An aspartate on a strand, flanked by other acidic side chains, marked this site on a bacterial protein containing a polymerase beta nucleotidyltransferase domain. The binder was a nanobody. All structures and binding effects described here were computed rather than measured.

Target sequence: MVSDQETISSWRMKAIKEKMLLKESRERAKKIAKKCALHLAKKYRIKKAYLIGSSVGMSTFHHYSDIDLLIVGLKPELYFRALAEIYRFLPKGSELDLIPWEDAHEEIKERATTEGEILYEKPL

Starting nanobody: EVQLVESGGGLVQAGESLRLSCAASGSIAGIHMYGWYRQPPGKQREGVAAIIGGDNMEYAESVKGRFAISKANAKNTVYLQMNSLRPEDTAVYYCKVRGTEGRYWGQGTQVTVSS

In silico complex, binder last:
Amino acid sequence: MVSDQETISSWRMKAIKEKMLLKESRERAKKIAKKCALHLAKKYRIKKAYLIGSSVGMSTFHHYSDIDLLIVGLKPELYFRALAEIYRFLPKGSELDLIPWEDAHEEIKERATTEGEILYEKPL
Amino acid sequence: EVQLVESGGGLVQAGESLRLSCAASGSIAGIHMYGWYRQPPGKQREGVAAIIGGDNMEYAESVKGRFAISKANAKNTVYLQMNSLRPEDTAVYYCKVRGTEGRYWGQGTQVTVSS
């Protein structure tokens, strides 16, 4: 007869492992987002980049967390060129949104400034 | 539970036109981007056209002058007019809408352009 203590320990270890995998996935996504922001800063002279997303901290995150970048100062005519270049940093199966600040809904801007992470800000 | 449904794909000859439609089944809050993307056979999905903000329309270089994106707000529908089609335009075409609650993707519609 398998003890209840062994069964409970097995479930606890599985839950700990799943939390660790989620944390690793989020950290990987943040590293990729930082690379994207720095690339845009170098080649597209953006003013600021926020990492945002309704998926940040959600239990539905998997191996590849979605990346939502809110970008200040990206010229509109360069949108798809910039997008294509930063897509190269994404692992297979990842999603990325590139959101121009100048066209973003006020709710998204408010969440970025209160809950988001600044990945880049151009020096004065 | 909002769904996006593409239609208008098919098989056409090079030089012909197609018009894709993408209809939303309900309201999406705070829309600030409508887009068309495509995935060519064996390649990564790529952006084609977008309406960003109100009326700022942007296009990938490979489709400028041939494709036109538009919307009909009263019908919750976005369109892609594709003229002078080439075999290189062969792909599954996807509609995307970005609102304050997240992003929504359609199921895709196949466009095949034969020479």

Numbering is sequential along each chain. At the start, the binder's CDR3 faced that aspartate, target D97, and its neighbours D66 and D68. CDR2 covered target P76, Y79, F80, P100 and D103, while CDR1 and CDR3 met near target I108. This design served as the first lead.

In the M33I/E101D variant of the first round, predicted recognition of the target was about equal to that of the current lead. In CDR1, I33 only grazed target Y79, where methionine had rested, while in CDR3, D101 gained a salt bridge to target R111. Loss and gain may have cancelled, and neither substitution was kept.

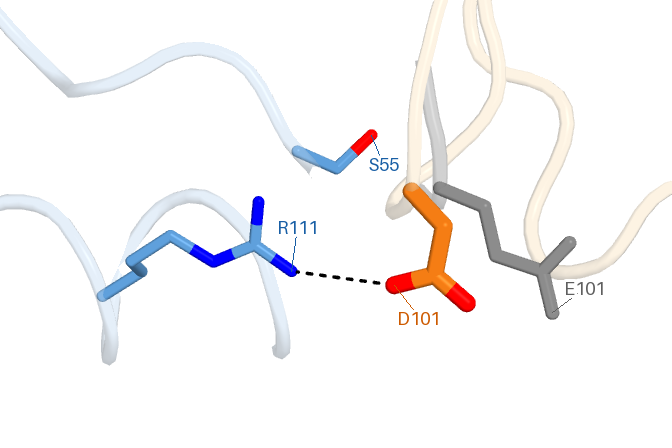
E101D near target S55 and R111, with the old side chain gray, the new one orange and target residues blue. Dashes in these pictures mark polar contacts in a single prediction; a bond that most other predictions lack is treated as absent in the text.

The G53L/N56G/Y59F variant's affinity was estimated to be far lower than that of the current lead. All three substitutions lay in CDR2. Leucine reached target D103, A104 and H105, glycine gave up the asparagine's faint contacts, and position 59 stayed marginal to target F80. Leucine may have crowded the target loop, but the contacts did not explain so large a fall.

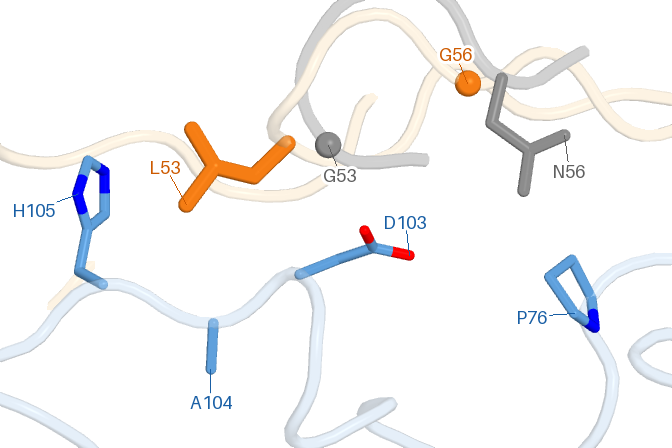
G53L and N56G with target P76, D103, A104 and H105.

The A50S/N56D variant was dropped, being predicted to bind worse. Serine kept the alanine's contact with target F80, though it set a hydroxyl against an aromatic ring. Aspartate placed a negative charge beside target D103, so repulsion plausibly contributed.

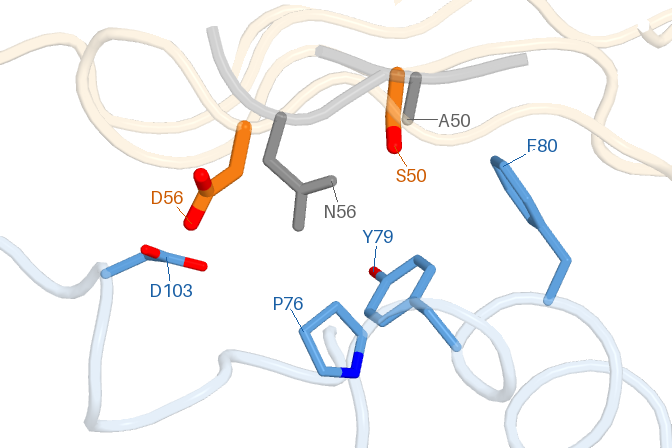
N56D and A50S with target P76, Y79, F80 and D103.

Next came E58V/T100M, and predicted affinity improved. In CDR2, valine retained the glutamate's contacts with target P76 and F80 and added Y79, bringing a nonpolar side chain to a largely nonpolar helix face. In CDR3, methionine stayed against target E107 and I108 but let go of H105. Binder W105 also gained a hydrogen bond to target E95. The pair, whose shares could not be separated, became the current lead.

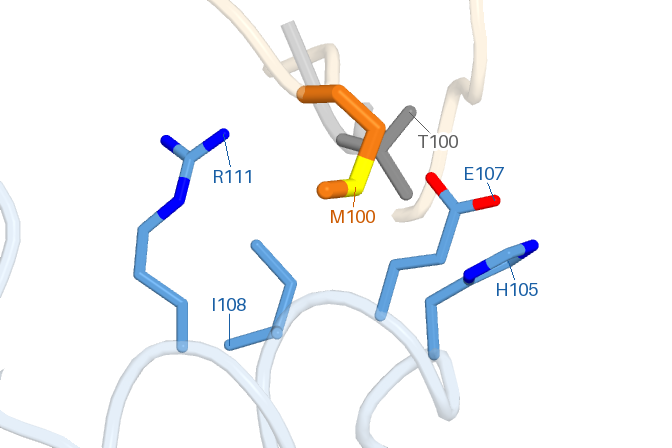
T100M with target H105, E107, I108 and R111.

Under A50G/N56R/R103N, modelled binding was roughly preserved. Glycine all but lost target F80, and R56 moved from target D103 to P76. Binder N103 traded the arginine's salt bridges to target D66, D68 and D97 for a hydrogen bond to D97. The pose shifted and binder H32 and M33 found new contacts, which perhaps compensated. The lead was unchanged.

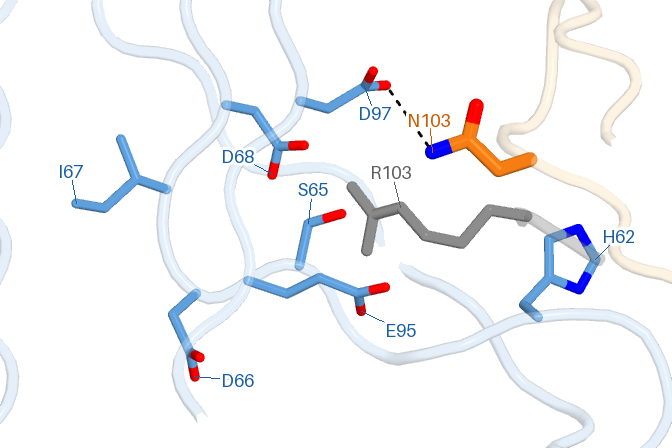
R103N with target D66, D68, E95 and D97.

G53D/R98I/Y104H gave a much worse binder in the prediction. Isoleucine still touched target D97 but could not reproduce the arginine's salt bridges to it and D68. Binder D53 brought an acid against target D103, and position 104 had no lasting contact either way. Both charge changes probably suited this acidic surface poorly.

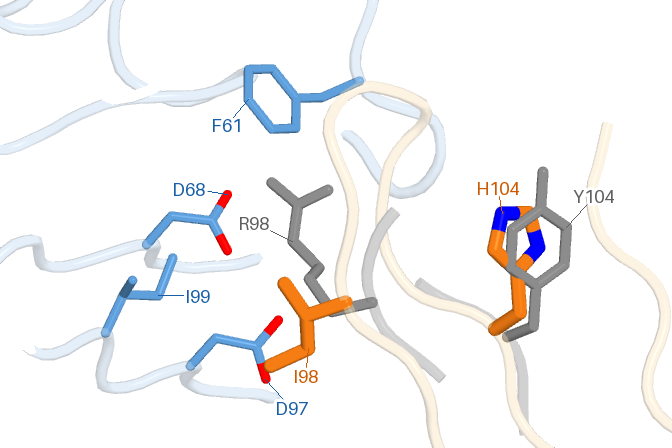
R98I and Y104H with target F61, D68, D97 and I99.

In the I52T/K96F variant, computed recognition was poorer than in the current lead. Isoleucine had spanned target Y79, P100 and D103, whereas the smaller threonine reached only D103. In CDR3, phenylalanine forfeited the lysine's salt bridge to target D97 and found no replacement. The pose moved, and binder R98 lost its bridge to target D68.

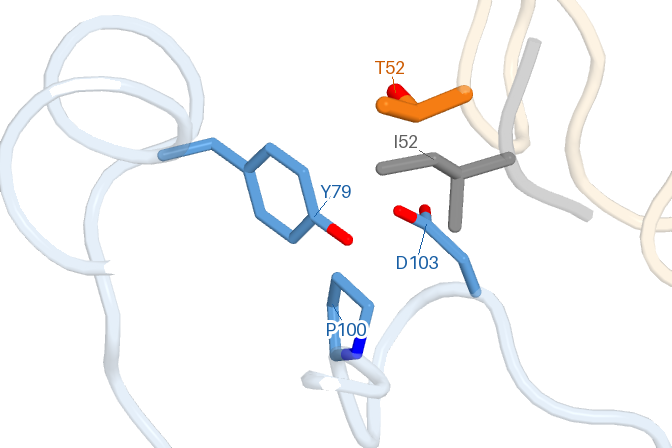
I52T with target Y79, P100 and D103.

For H32R/R98H/R103Y, estimated affinity fell far below that of the current lead. Binder R32 left the histidine's place against target H105 and I108 for D103. H98 scarcely reached target D97, and Y103 lay against target Y64 in a shifted pose. Losing the salt bridges of both CDR3 arginines together was the likeliest cause.

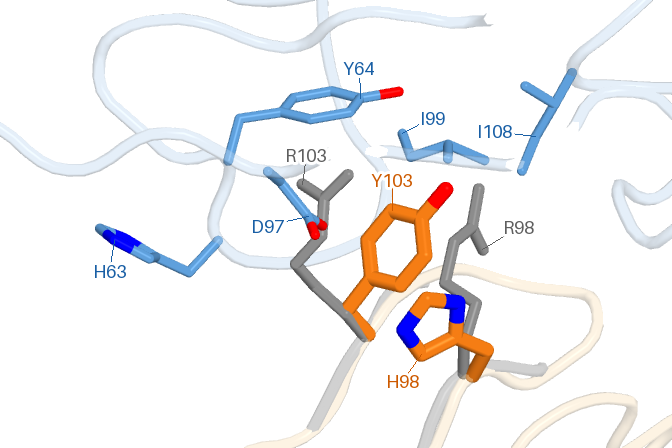
R103Y and R98H with target H63, Y64, D97, I99 and I108, the old binder laid onto the new pose.

I52F/R98K/R103A was expected to bind worse and was set aside. Phenylalanine kept the isoleucine's target partners, and lysine kept the bridges to target D68 and D97. Alanine, short and uncharged, only brushed target D66 and D97, and binder W105 lost its hydrogen bond. The contacts thus pointed to R103A, although it was not tested alone.

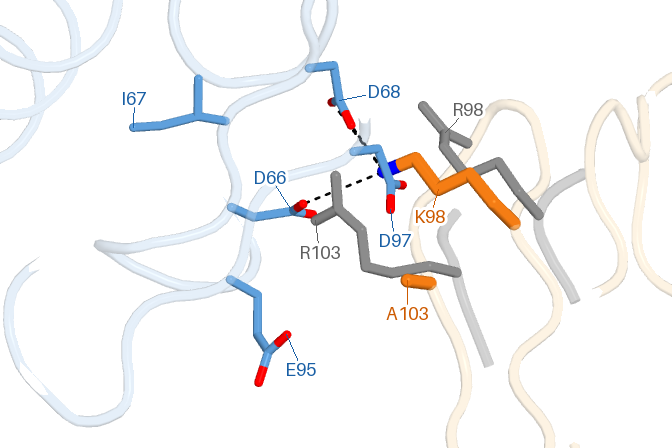
R103A and R98K with target D66, D68, E95 and D97.

With I52F/G54S/N56K, predicted affinity rose. F52 again lay across target Y79, P100 and D103, now with binder R103 intact. Where glycine had made no lasting contact, S54 hydrogen-bonded to target D103, including backbone to backbone, and binder G53 added another backbone bond. K56 gave up the asparagine's hydrogen bond but touched target P76 and D103. A closer fit around that aspartate probably helped, and all three substitutions entered the current lead.

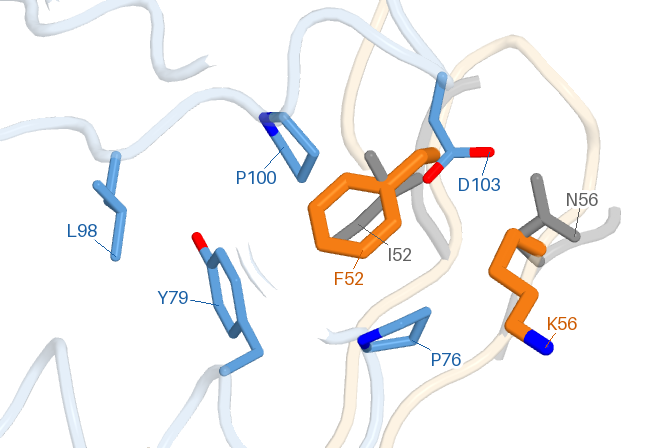
I52F and N56K with target P76, Y79, P100 and D103.

Modelled binding under F52H/V58A/R103K was severely impaired. Histidine touched the same target residues as phenylalanine but was more polar, and alanine no longer reached target P76. Lysine bridged target D68 and D97 but missed D66, which arginine's broader charged group had also held. CDR2's backbone bonds to target D103 disappeared too, so several losses may have added up.

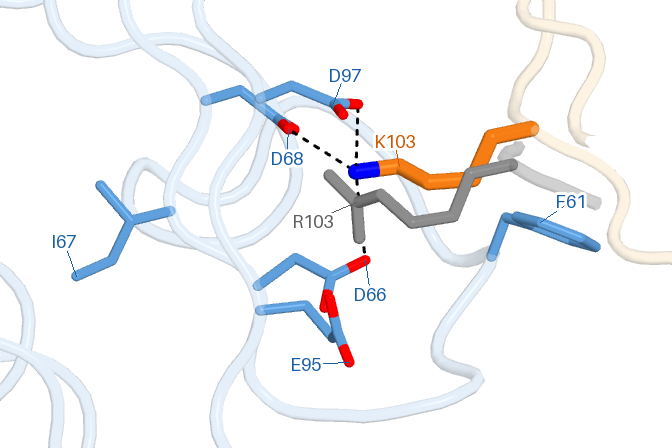
R103K with target D66, D68, E95 and D97.

F52N/K96R made a far worse predicted binder. Asparagine hydrogen-bonded to target D103 but abandoned Y79 and P100, and binder G53 and S54 lost their bonds to D103. Arginine kept the bridge to target D97 and added one to E95. Extra charge pairing apparently could not replace nonpolar bulk at binder position 52.

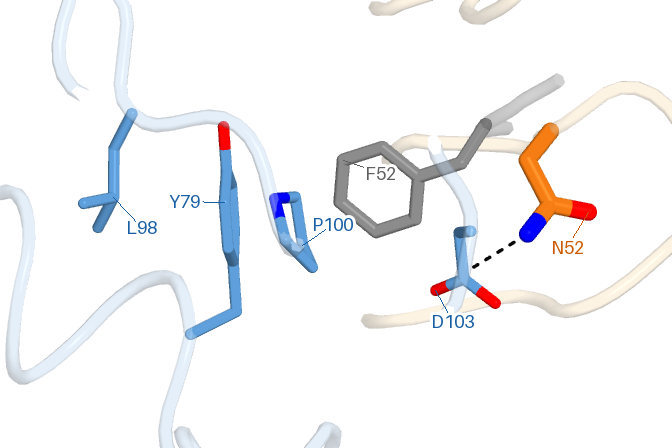
F52N with target Y79, L98, P100 and D103.

In the K56E/M100E/R103A variant, predicted recognition was weaker than in the current lead. Binder E56 kept target P76 but lost D103, while E100 lost target I108 and sat beside the like charge of E107. Alanine again removed the arginine's salt bridges. Each substitution made the binder more negative, a probable liability here.

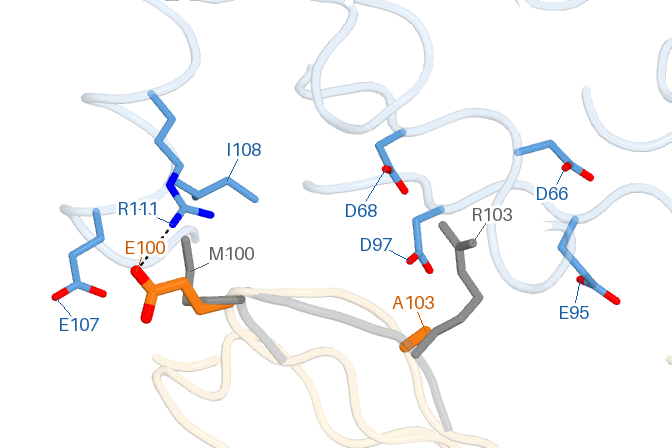
M100E and R103A with target D66, D68, D97, E107, I108 and R111.

The H32L/G53A/R98K variant's affinity was estimated to be higher than that of the current lead. Leucine kept the histidine's contacts with target I99, H105 and I108, and plausibly suited the isoleucines better. A53 only skimmed the target, without glycine's backbone bond to D103. K98 bridged target D68 and still touched D97, though without a salt bridge. Binder G30 and M100 gained contacts with target H105. The three substitutions were carried forward, with no single one shown to be responsible.

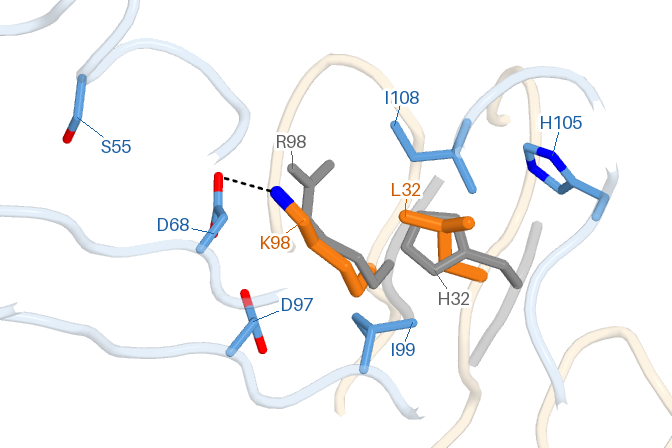
R98K and H32L with target D68, D97, I99, H105 and I108.

F52S/R103W was rejected, with predicted binding far worse. It removed both the ring against target Y79 and P100 and the charge facing the aspartates. The complex could not be modelled reliably, so the new contacts were unknown.

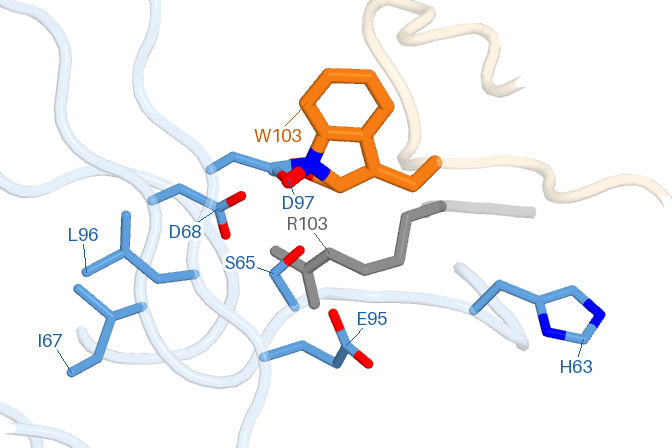
R103W with target H63, S65, D68, E95 and D97.

For L32G/Y59R/M100I, computed affinity worsened. Glycine lost all the leucine's contacts, and the shorter, branched I100 held target E107 and I108 but not H105 or R111. Binder position 59 remained peripheral. Thinner coverage around target H105 and I108 was a likely explanation.

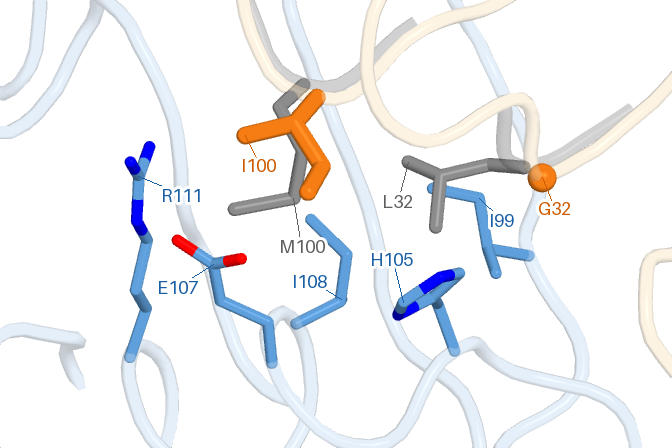
M100I and L32G with target I99, H105, E107, I108 and R111.

Binding under K96Y/E101N/R103H was predicted to be impaired. Y96 hydrogen-bonded to target D97 and H103 to target E95 and D97, in place of salt bridges. N101 lost the bridge that glutamate made to target R111 in the current lead. Neutral hydrogen bonds seemed insufficient to replace these charge pairs together.

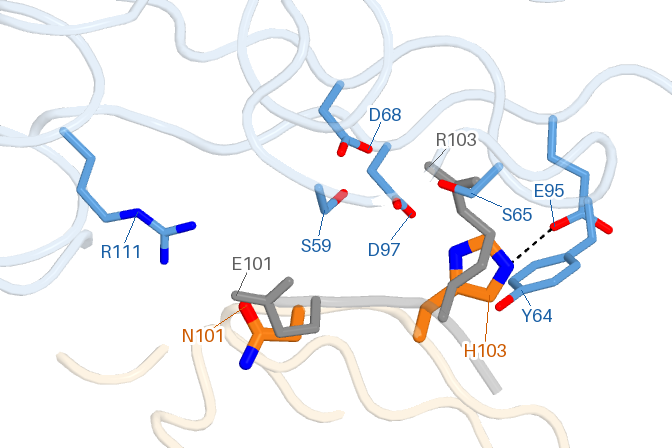
R103H and E101N with target S65, D68, E95, D97 and R111.

I31V/G99L/E101S brought essentially no change in predicted binding. Neither V31 in CDR1 nor L99 in CDR3 made a lasting contact, and their predecessors had offered little or none. Serine lost the bridge to target R111, suggesting that it was dispensable, though a new contact between binder M100 and target M58 may have compensated. The lead stood.

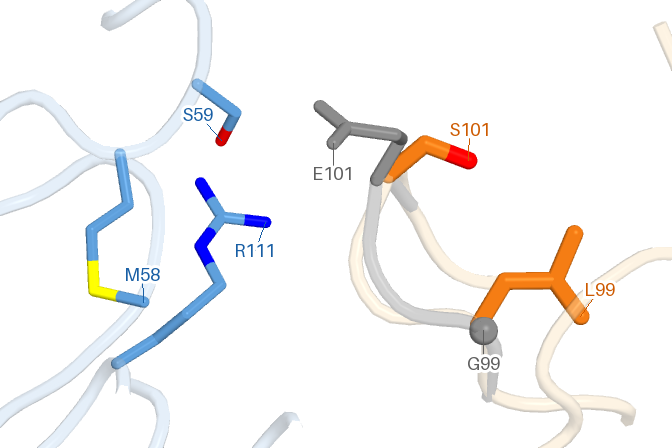
E101S and G99L with target M58, S59 and R111.

The best design overall carried H32L/I52F/G53A/G54S/N56K/E58V/R98K/T100M. It was predicted to bind far better than the start, with a confidently modelled interface.

Final nanobody: EVQLVESGGGLVQAGESLRLSCAASGSIAGILMYGWYRQPPGKQREGVAAIFASDKMVYAESVKGRFAISKANAKNTVYLQMNSLRPEDTAVYYCKVKGMEGRYWGQGTQVTVSS

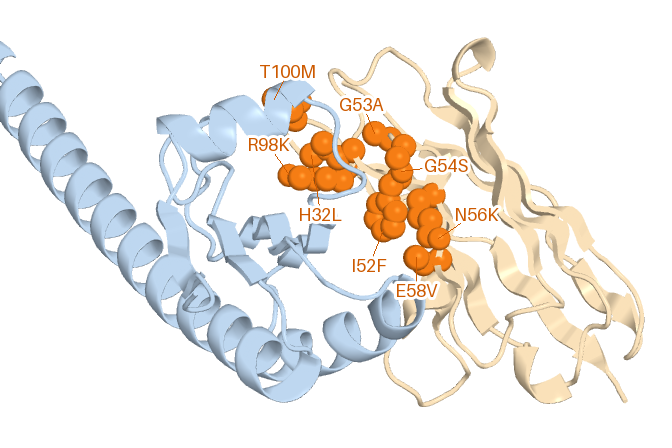
The whole final complex, with the target pale blue, the binder pale orange and side chains that differ from the start as orange spheres.

The predictions favored positive charge against target D66, D68 and D97, supplied by binder K96, lysine or arginine at 98, and R103. Replacing R103 accompanied a loss in every round except the one with asparagine and a shifted pose. They also favored nonpolar side chains on binder positions 52 and 58 over target P76, Y79, F80 and P100, with phenylalanine and valine in the best design, and leucine at 32 and methionine at 100 around target H105 and I108. Near target D103, they favored a small binder residue at 53, serine at 54 and lysine at 56.

The changes to avoid, on these predictions, were acids facing target D103 or E107, polar residues at binder 52, bulk at 53, glycine at 32, and removal of several CDR3 charges at once. Since substitutions always came in groups, each single-position preference remained an inference.